Q: What is the starting design, and how does it sit?

A: It is an antibody Fv modelled against a helicase sequence.

Target: MKKKVYRVRTQYIFEGVFEVVAESREDAQQKVIQNCGLVMGGNIHSTLPDEEVNWAFSTHPEVRTGRITIQEEQMK

Starting design: VH: EVKLVESGGDLVKPGGSLKLSCAASGFTFEFSNMSWVRQTPDKRLEWVATITMGSDETYYPDSVKGRFTISRDNAKNTLYLQMSSLKSEDTAMYYCARILPGAKRRKDYWGQGTTVTVSS VL: DIELTQSPSSLTVTAGEKVTMSCKSSQSLFSIYFNVNLLTWYQQKPGQPPKLLIYWASKRASGVPDRFTGSGSGRDFTLTISSVQAEDLAVYYCQNLADYPWTFGAGTKLELK

Predicted structure:
Amino acid sequence: MKKKVYRVRTQYIFEGVFEVVAESREDAQQKVIQNCGLVMGGNIHSTLPDEEVNWAFSTHPEVRTGRITIQEEQMK
Amino acid sequence: EVKLVESGGDLVKPGGSLKLSCAASGFTFEFSNMSWVRQTPDKRLEWVATITMGSDETYYPDSVKGRFTISRDNAKNTLYLQMSSLKSEDTAMYYCARILPGAKRRKDYWGQGTTVTVSS
Amino acid sequence: DIELTQSPSSLTVTAGEKVTMSCKSSQSLFSIYFNVNLLTWYQQKPGQPPKLLIYWASKRASGVPDRFTGSGSGRDFTLTISSVQAEDLAVYYCQNLADYPWTFGAGTKLELK
Repeated sequence: MKKKVYRVRTQYIFEGVFEVVAESREDAQQKVIQNCGLVMGGNIHSTLPDEEVNWAFSTHPEVRTGRITIQEEQMK
Repeated sequence: EVKLVESGGDLVKPGGSLKLSCAASGFTFEFSNMSWVRQTPDKRLEWVATITMGSDETYYPDSVKGRFTISRDNAKNTLYLQMSSLKSEDTAMYYCARILPGAKRRKDYWGQGTTVTVSS
Repeated sequence: DIELTQSPSSLTVTAGEKVTMSCKSSQSLFSIYFNVNLLTWYQQKPGQPPKLLIYWASKRASGVPDRFTGSGSGRDFTLTISSVQAEDLAVYYCQNLADYPWTFGAGTKLELK
């Protein structure tokens, strides 16, 4: 069995809730889209004032894999 | 004010079945993962089930897997625990709880508990 | 399964003393996804459900006095009460939330002389 380099399309899905202080549903949605997210190598994050945002997310993501291909260009 | 009120605890014989309910109010129940935790007479705490806010995933320890089923009705703000094939080891105070491990400002909600006694 | 060993099983102290109790895990409780240790401390008084004290190993829950301090990482965790008050008499439990099943320690009972 020869070892090969494989490419595995992968998604990590973290589902949760942001609670934001906002003037409307549309404003709340935009604040989440524009100011909140995940810091790679860190944690859930927001640039909103600390007292105007709260959150809770699942600590174990759903991991989905998709198409798997072989890396041919590195076989030198 | 947040309330979690358990009901349905009873004295049952080994092999019996029982369904516990937990009525929730004062928070957005449908956005919360919900759990059952029991405390045995020797005061040990044991987690027994968790259900996600989407009701698409449930988790159990091996001690109850296959015998207990957690479910929820978001329209009624109610959490359930269906217990079957009950054993004396299942005797405990059963708490309904909101436990959110991944929350920035975690705030637990716990009910007062309902007592299940499994005895011949 | 992750096992938690709490020590000592009980403590008898004088009001105002510093108290330290241990929770040791059979596996690391560090979450690579959240970059925190998913270890929780609860306080439980007779006739009451557990009350959240500390989460993520070291973060105090709202309303918890600052005399309560959680510390440690990986597999070794400590709860410290800097000056014990009468209302702190309780059983203290640690809980693993890093992986299923969510396991508890057996508890440390705190009593006054």

Structures and binding outcomes here are computational estimates, not measurements. Numbering is sequential along each chain, and residues not marked VH or VL are the target's.

CDR-H3 runs along the target's V53 to F57 strand, with VH K104 and R105 reaching D50. CDR-L1 lays VL Y33 against Y12, F14 and P61, and VL F34 against N43, I44 and F57 to T59. This design is the first template, the running best against which each mutant is compared.

Q: Tighter or looser binding after F to W at VL position 34?

A: Looser, by prediction. Tryptophan reaches W55 and hydrogen-bonds to the S58 and T59 backbone, but the backbone bond to N43 goes, as does VL N35's contact with G42. The larger ring may displace the loop.

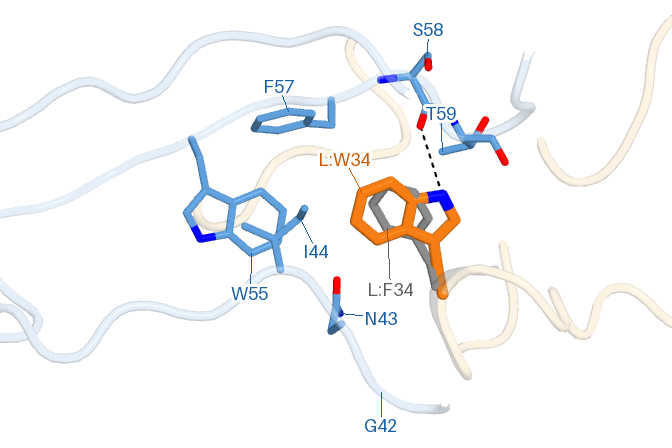
VL F34W near N43, W55 and T59, with the old side chain gray, the new orange and target residues blue. Here and below, any dashes link polar atoms that lie close in one sampled model; the text follows the consensus of the predictions, so the two can differ.

Q: Would S to R at VL position 31 disrupt binding?

A: Yes, it is predicted to weaken it. Neither residue touches the target steadily, so the contacts leave this unexplained.

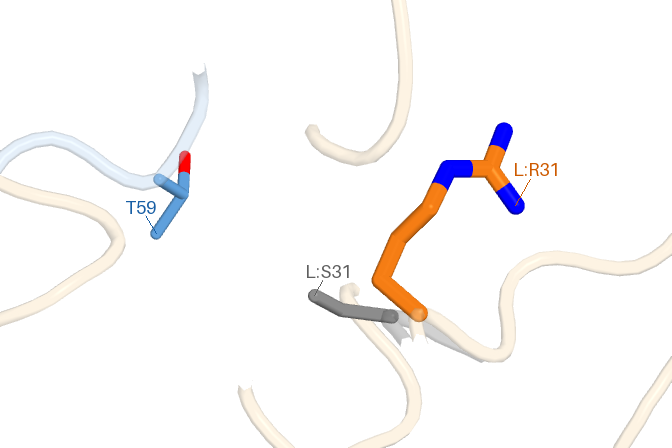
VL S31R near T59.

Q: Your verdict on L to F at VH position 100 with R to N at VH position 105: help, hindrance or neither?

A: Neither, really, as modelled. Phenylalanine rests against A56 and F57, where leucine only grazed A56. Asparagine bonds to N54 but gives up arginine's D50 salt bridge and bonds to the D50 and V53 backbone. Gain and loss may cancel.

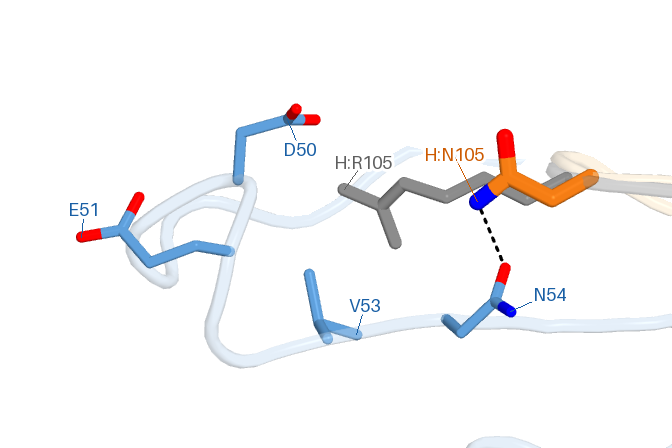
VH R105N near D50, V53 and N54.

Q: Does A to L at VH position 103 with L to Y at VL position 97 leave binding intact?

A: No, predicted binding is badly impaired, with no reliable placement on the target. Alanine sat against A56 and leucine brushed T59 and H60. Either larger replacement could crowd the interface.

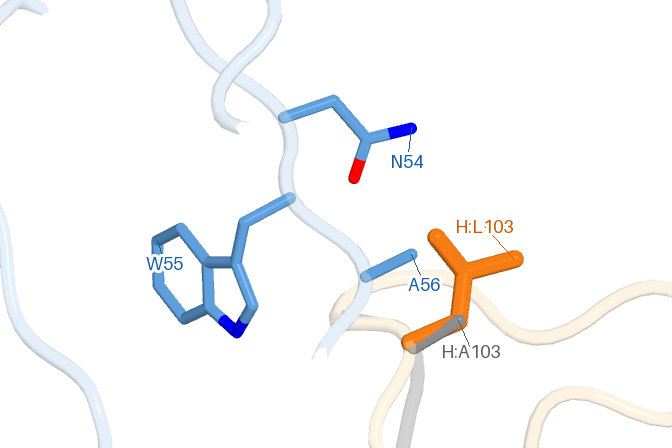
VH A103L near W55 and A56.

Q: Classify E to R at VH position 57 with A to S at VH position 103: affinity-enhancing, affinity-reducing or neutral?

A: Affinity-enhancing, by prediction. Glutamate had no steady partner, whereas arginine forms a salt bridge with E62, though VH D56 now lies near that acid too. Serine keeps alanine's contact with A56. The charge reversal plausibly helps, but neither edit is isolated. Both enter the template.

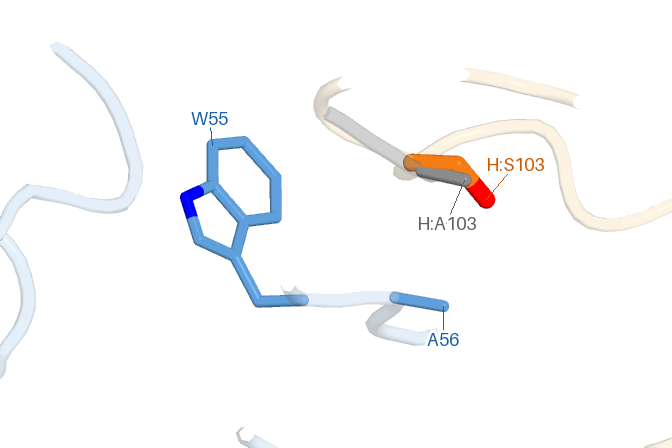
VH A103S near W55 and A56.

Q: Tighter or looser after R to K at VH position 57 with D to S at VL position 99?

A: Neither, really, in the prediction. Lysine only grazes E62, and serine, like aspartate, only grazes H60. The salt bridge goes, but so does VH D56's closeness to E62, perhaps compensating. The template stays.

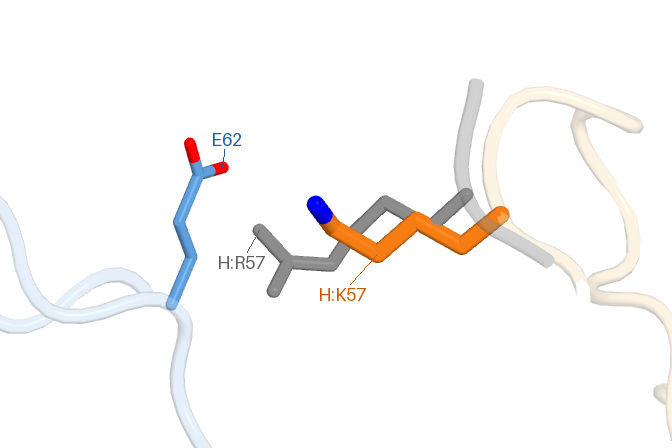
VH R57K near E62.

Q: Would F to Y at VL position 34 disrupt binding?

A: Yes, computed binding weakens. Tyrosine gains a bond to the S58 backbone but loses F57, while VH N33 loses its bond to S58. As with tryptophan, a bigger, more polar ring seems to fit less well.

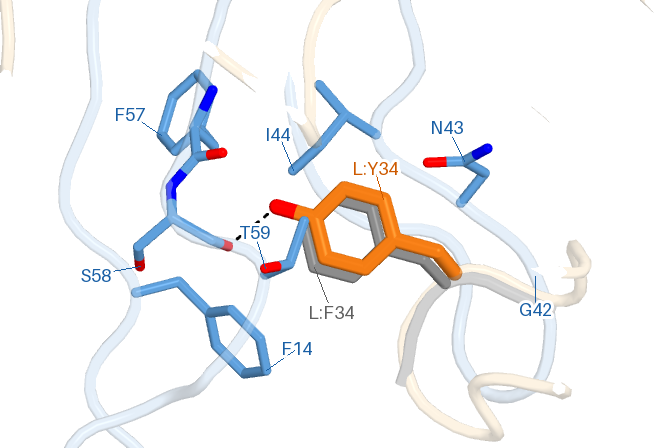
VL F34Y near F14, F57 and S58.

Q: Help, hindrance or neither: S to R at VL position 31 with D to Q at VL position 99?

A: A predicted hindrance. Glutamine's backbone bonds to H60, but arginine loses serine's faint touch on T59, and the VH N33 bond to S58 disappears. Arginine is the likelier cause, having already fared worse alone.

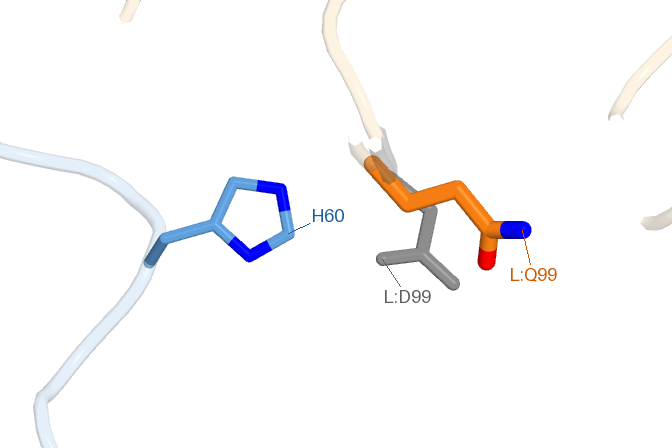
VL D99Q near H60.

Q: Does S to H at VH position 103 leave binding intact?

A: No, modelled binding falls sharply. Histidine still touches A56, so no lost contact explains it. A spot that accepts alanine and serine probably lacks room for a ring.

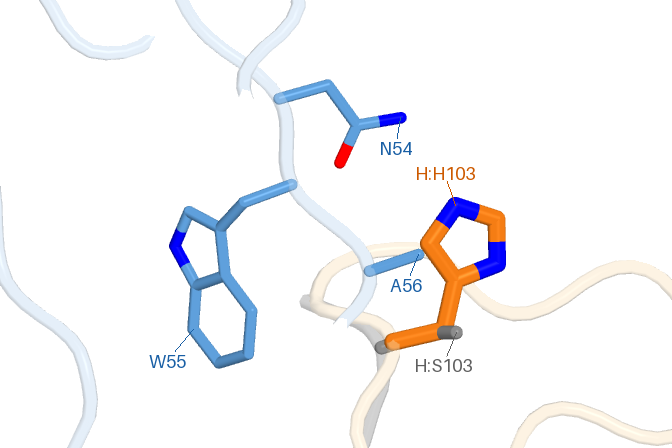
VH S103H near W55 and A56.

Q: How would you classify P to A at VH position 101 with R to D at VH position 105?

A: Strongly affinity-reducing, by prediction, with no dependable bound arrangement. Proline only brushed T59 but may stiffen the loop. Aspartate brings negative charge where arginine paired with D50. Either could contribute.

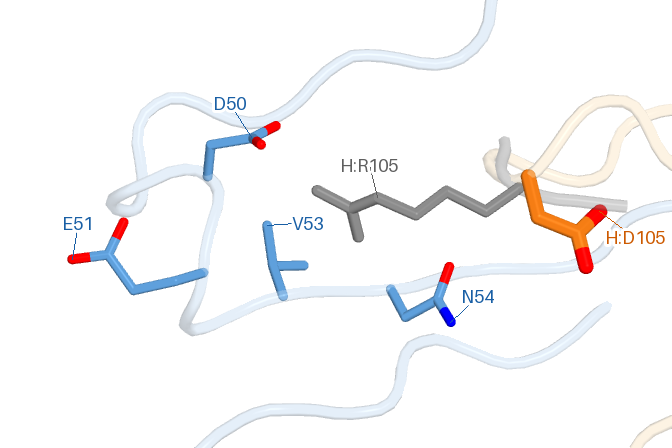
VH R105D near D50 and E51.

Q: Tighter or looser after K to P at VH position 104?

A: Looser, as computed. Proline still leans on W55, but lysine's D50 salt bridge and bonds to the D50 and V53 backbone vanish. Lacking a backbone NH, proline also drops the backbone pairing with W55, and a new bond there from VH S103 apparently cannot compensate.

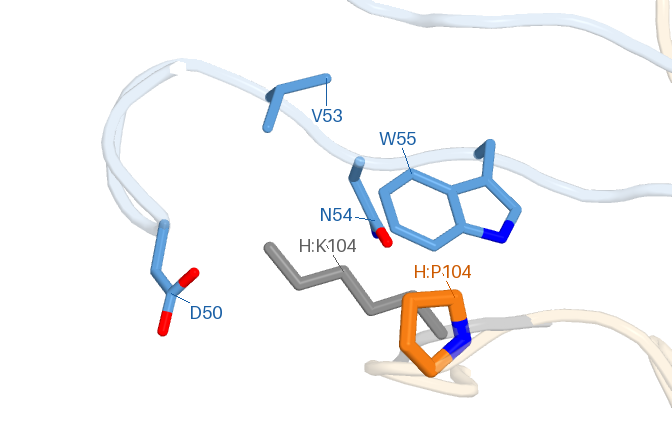
VH K104P near D50, V53 and W55.

Q: Would K to I at VH position 104 with D to Y at VL position 99 disrupt binding?

A: Yes, weaker binding is expected. Isoleucine keeps the backbone pairing and packing with W55, yet VH positions 104 and 105 both lose their D50 salt bridges. Tyrosine merely skims H60, as aspartate did. Together with the proline result, this suggests lysine's charged tip matters.

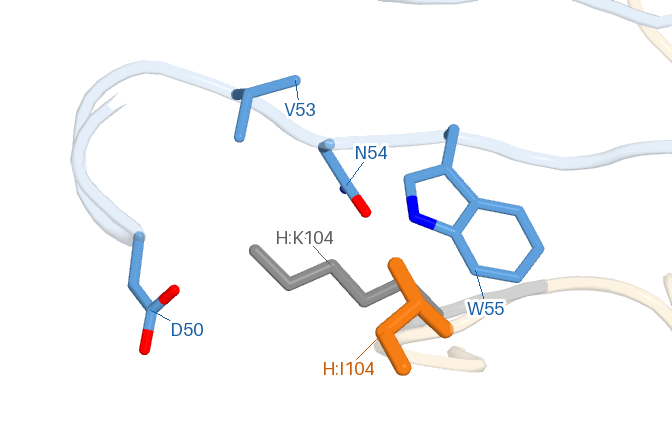
VH K104I near D50 and W55.

Q: Your verdict on Y to S at VL position 33?

A: A hindrance, the prediction says. Tyrosine spans Y12, F14 and P61, while serine reaches only F14, presumably leaving much of this nonpolar patch uncovered.

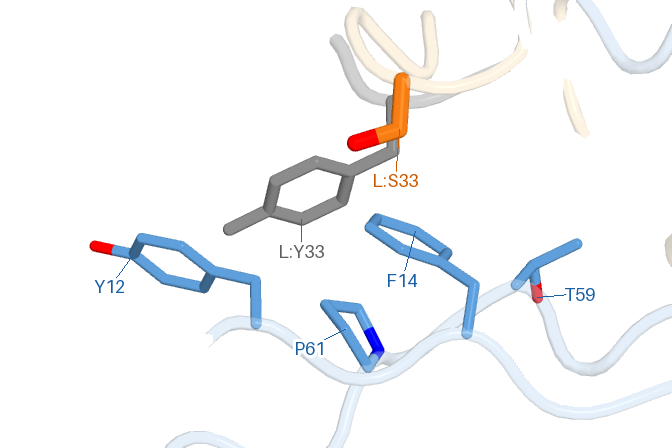
VL Y33S near Y12, F14 and P61.

Q: Does S to Y at VH position 103 with D to S at VL position 99 leave binding intact?

A: No, predicted binding collapses, and the antibody finds no convincing position. Serine at VL position 99 appeared earlier in a neutral pair, so bulk against A56 is the likelier cause, echoing histidine.

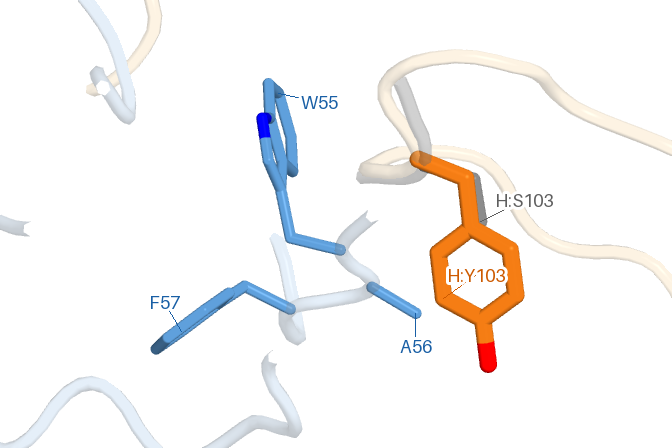
VH S103Y near W55, A56 and F57.

Q: How would you classify G to Q at VH position 102?

A: Affinity-enhancing, as modelled. Glycine offered only backbone pairing with F57. Glutamine keeps that, lies against W55 and F57, and hydrogen-bonds to N43, apparently filling vacant space. VH F31 loses V17 and VH N33 loses S58, but the edit joins the template.

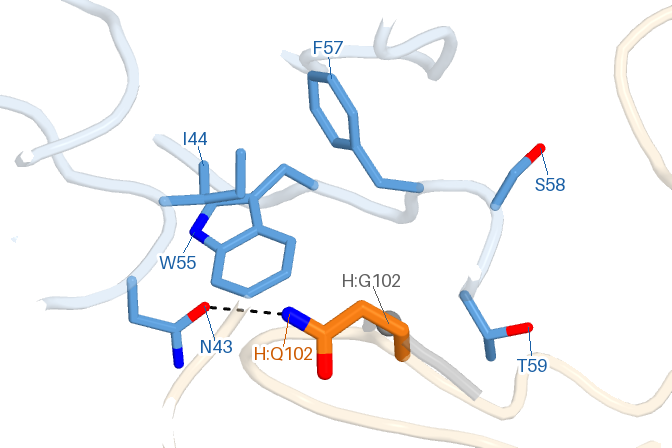
VH G102Q near N43, W55 and F57.

Q: Tighter or looser after F to V at VL position 34 with L to P at VL position 38?

A: Far looser, by prediction. Phenylalanine nestled against F14, L38, I44 and T59, whereas valine only skims the surface. Proline loses leucine's T59 contact, and VL A98 loses its bond to H60. Lost packing and a distorted loop may both contribute.

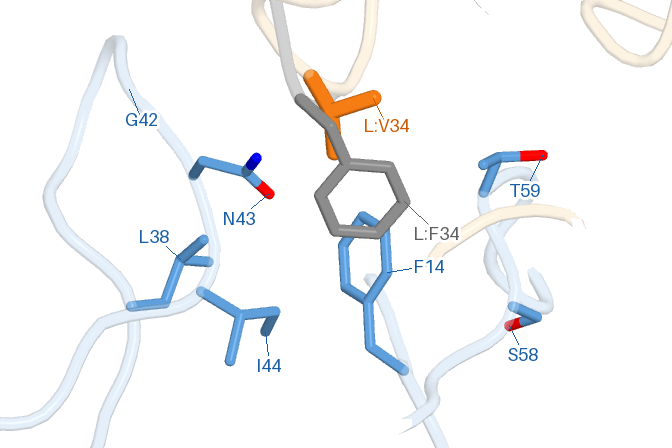
VL F34V near F14, L38, I44 and T59.

Q: Would N to E at VH position 33 with L to F at VL position 97 disrupt binding?

A: No, it enhances predicted binding. Glutamate hydrogen-bonds to S58, which asparagine no longer held, perhaps thanks to its longer reach. Phenylalanine brushes H60 as well as T59, and VH M53 gains contact with E15. Credit cannot be divided, and both edits enter the template.

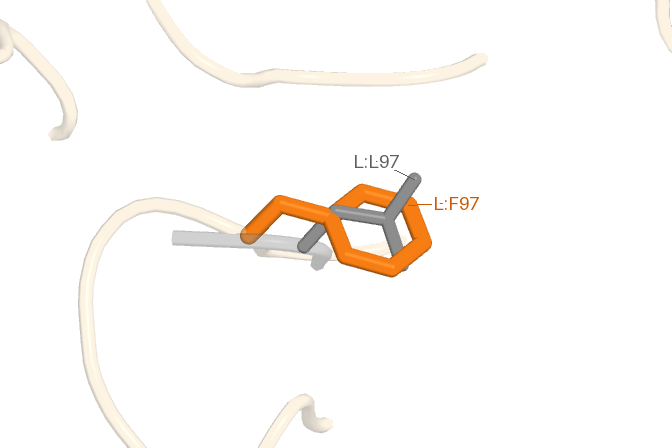
VL L97F, with no target residue close enough to show.

Q: Help, hindrance or neither: R to H at VH position 105 with Y to R at VL position 33?

A: A hindrance, as computed. Histidine keeps N54 but loses the D50 salt bridge and bonds to the D50 and V53 backbone. Arginine still covers Y12, F14 and P61, though it probably suits that patch less than tyrosine. VH E33 also loses S58. Either edit could be responsible.

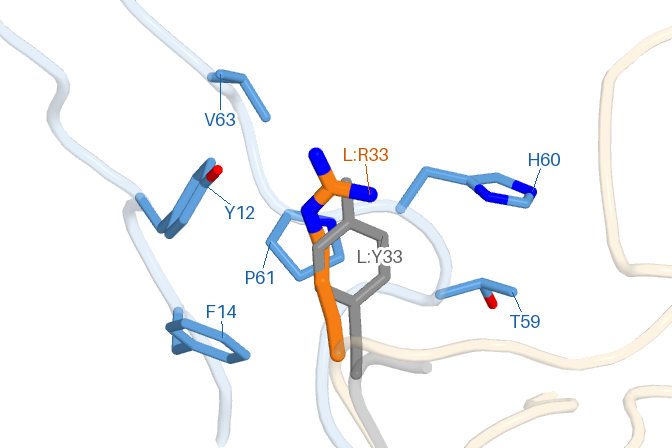
VL Y33R near Y12, F14 and P61.

Q: Which design is best overall?

A: The template carrying VH N33E, E57R, G102Q and A103S with VL L97F. Its predicted binding is far better than the start's, and its interface is confidently modelled. Here VH R57 pairs with E15 rather than E62.

Final design: VH: EVKLVESGGDLVKPGGSLKLSCAASGFTFEFSEMSWVRQTPDKRLEWVATITMGSDRTYYPDSVKGRFTISRDNAKNTLYLQMSSLKSEDTAMYYCARILPQSKRRKDYWGQGTTVTVSS VL: DIELTQSPSSLTVTAGEKVTMSCKSSQSLFSIYFNVNLLTWYQQKPGQPPKLLIYWASKRASGVPDRFTGSGSGRDFTLTISSVQAEDLAVYYCQNFADYPWTFGAGTKLELK

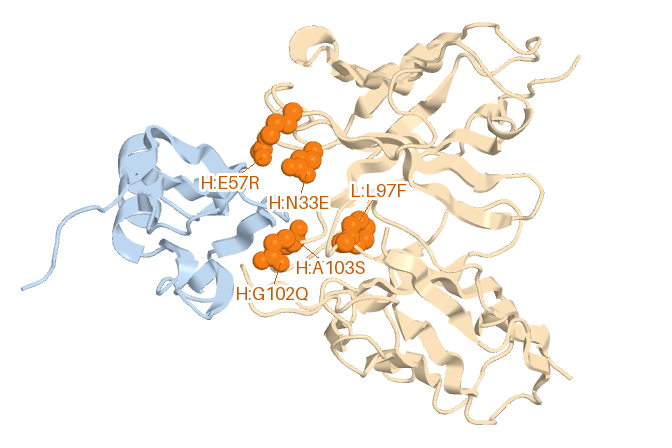
The final complex, target pale blue and binder pale orange, with changed side chains as orange spheres.

Q: What does this target want from a binder?

A: The predictions favor a CDR-H3 that pairs with the backbone of W55 and F57, with glutamine at VH position 102 reaching N43, a small residue at 103 against A56, and lysine at 104 meeting D50. Arginine at 105 also meets D50, though asparagine is tolerated alongside VH F100.

In CDR-L1, they favor tyrosine at VL position 33 over Y12, F14 and P61, and phenylalanine at 34 against F14, I44 and T59. VH R57 near the target's acids, VH E33 at S58 and VL F97 are favored only as members of paired edits.

They argue against bulk at VH position 103, losing lysine at 104, arginine at VL position 31, shrinking either CDR-L1 aromatic or enlarging VL F34, and probably against negative charge facing D50.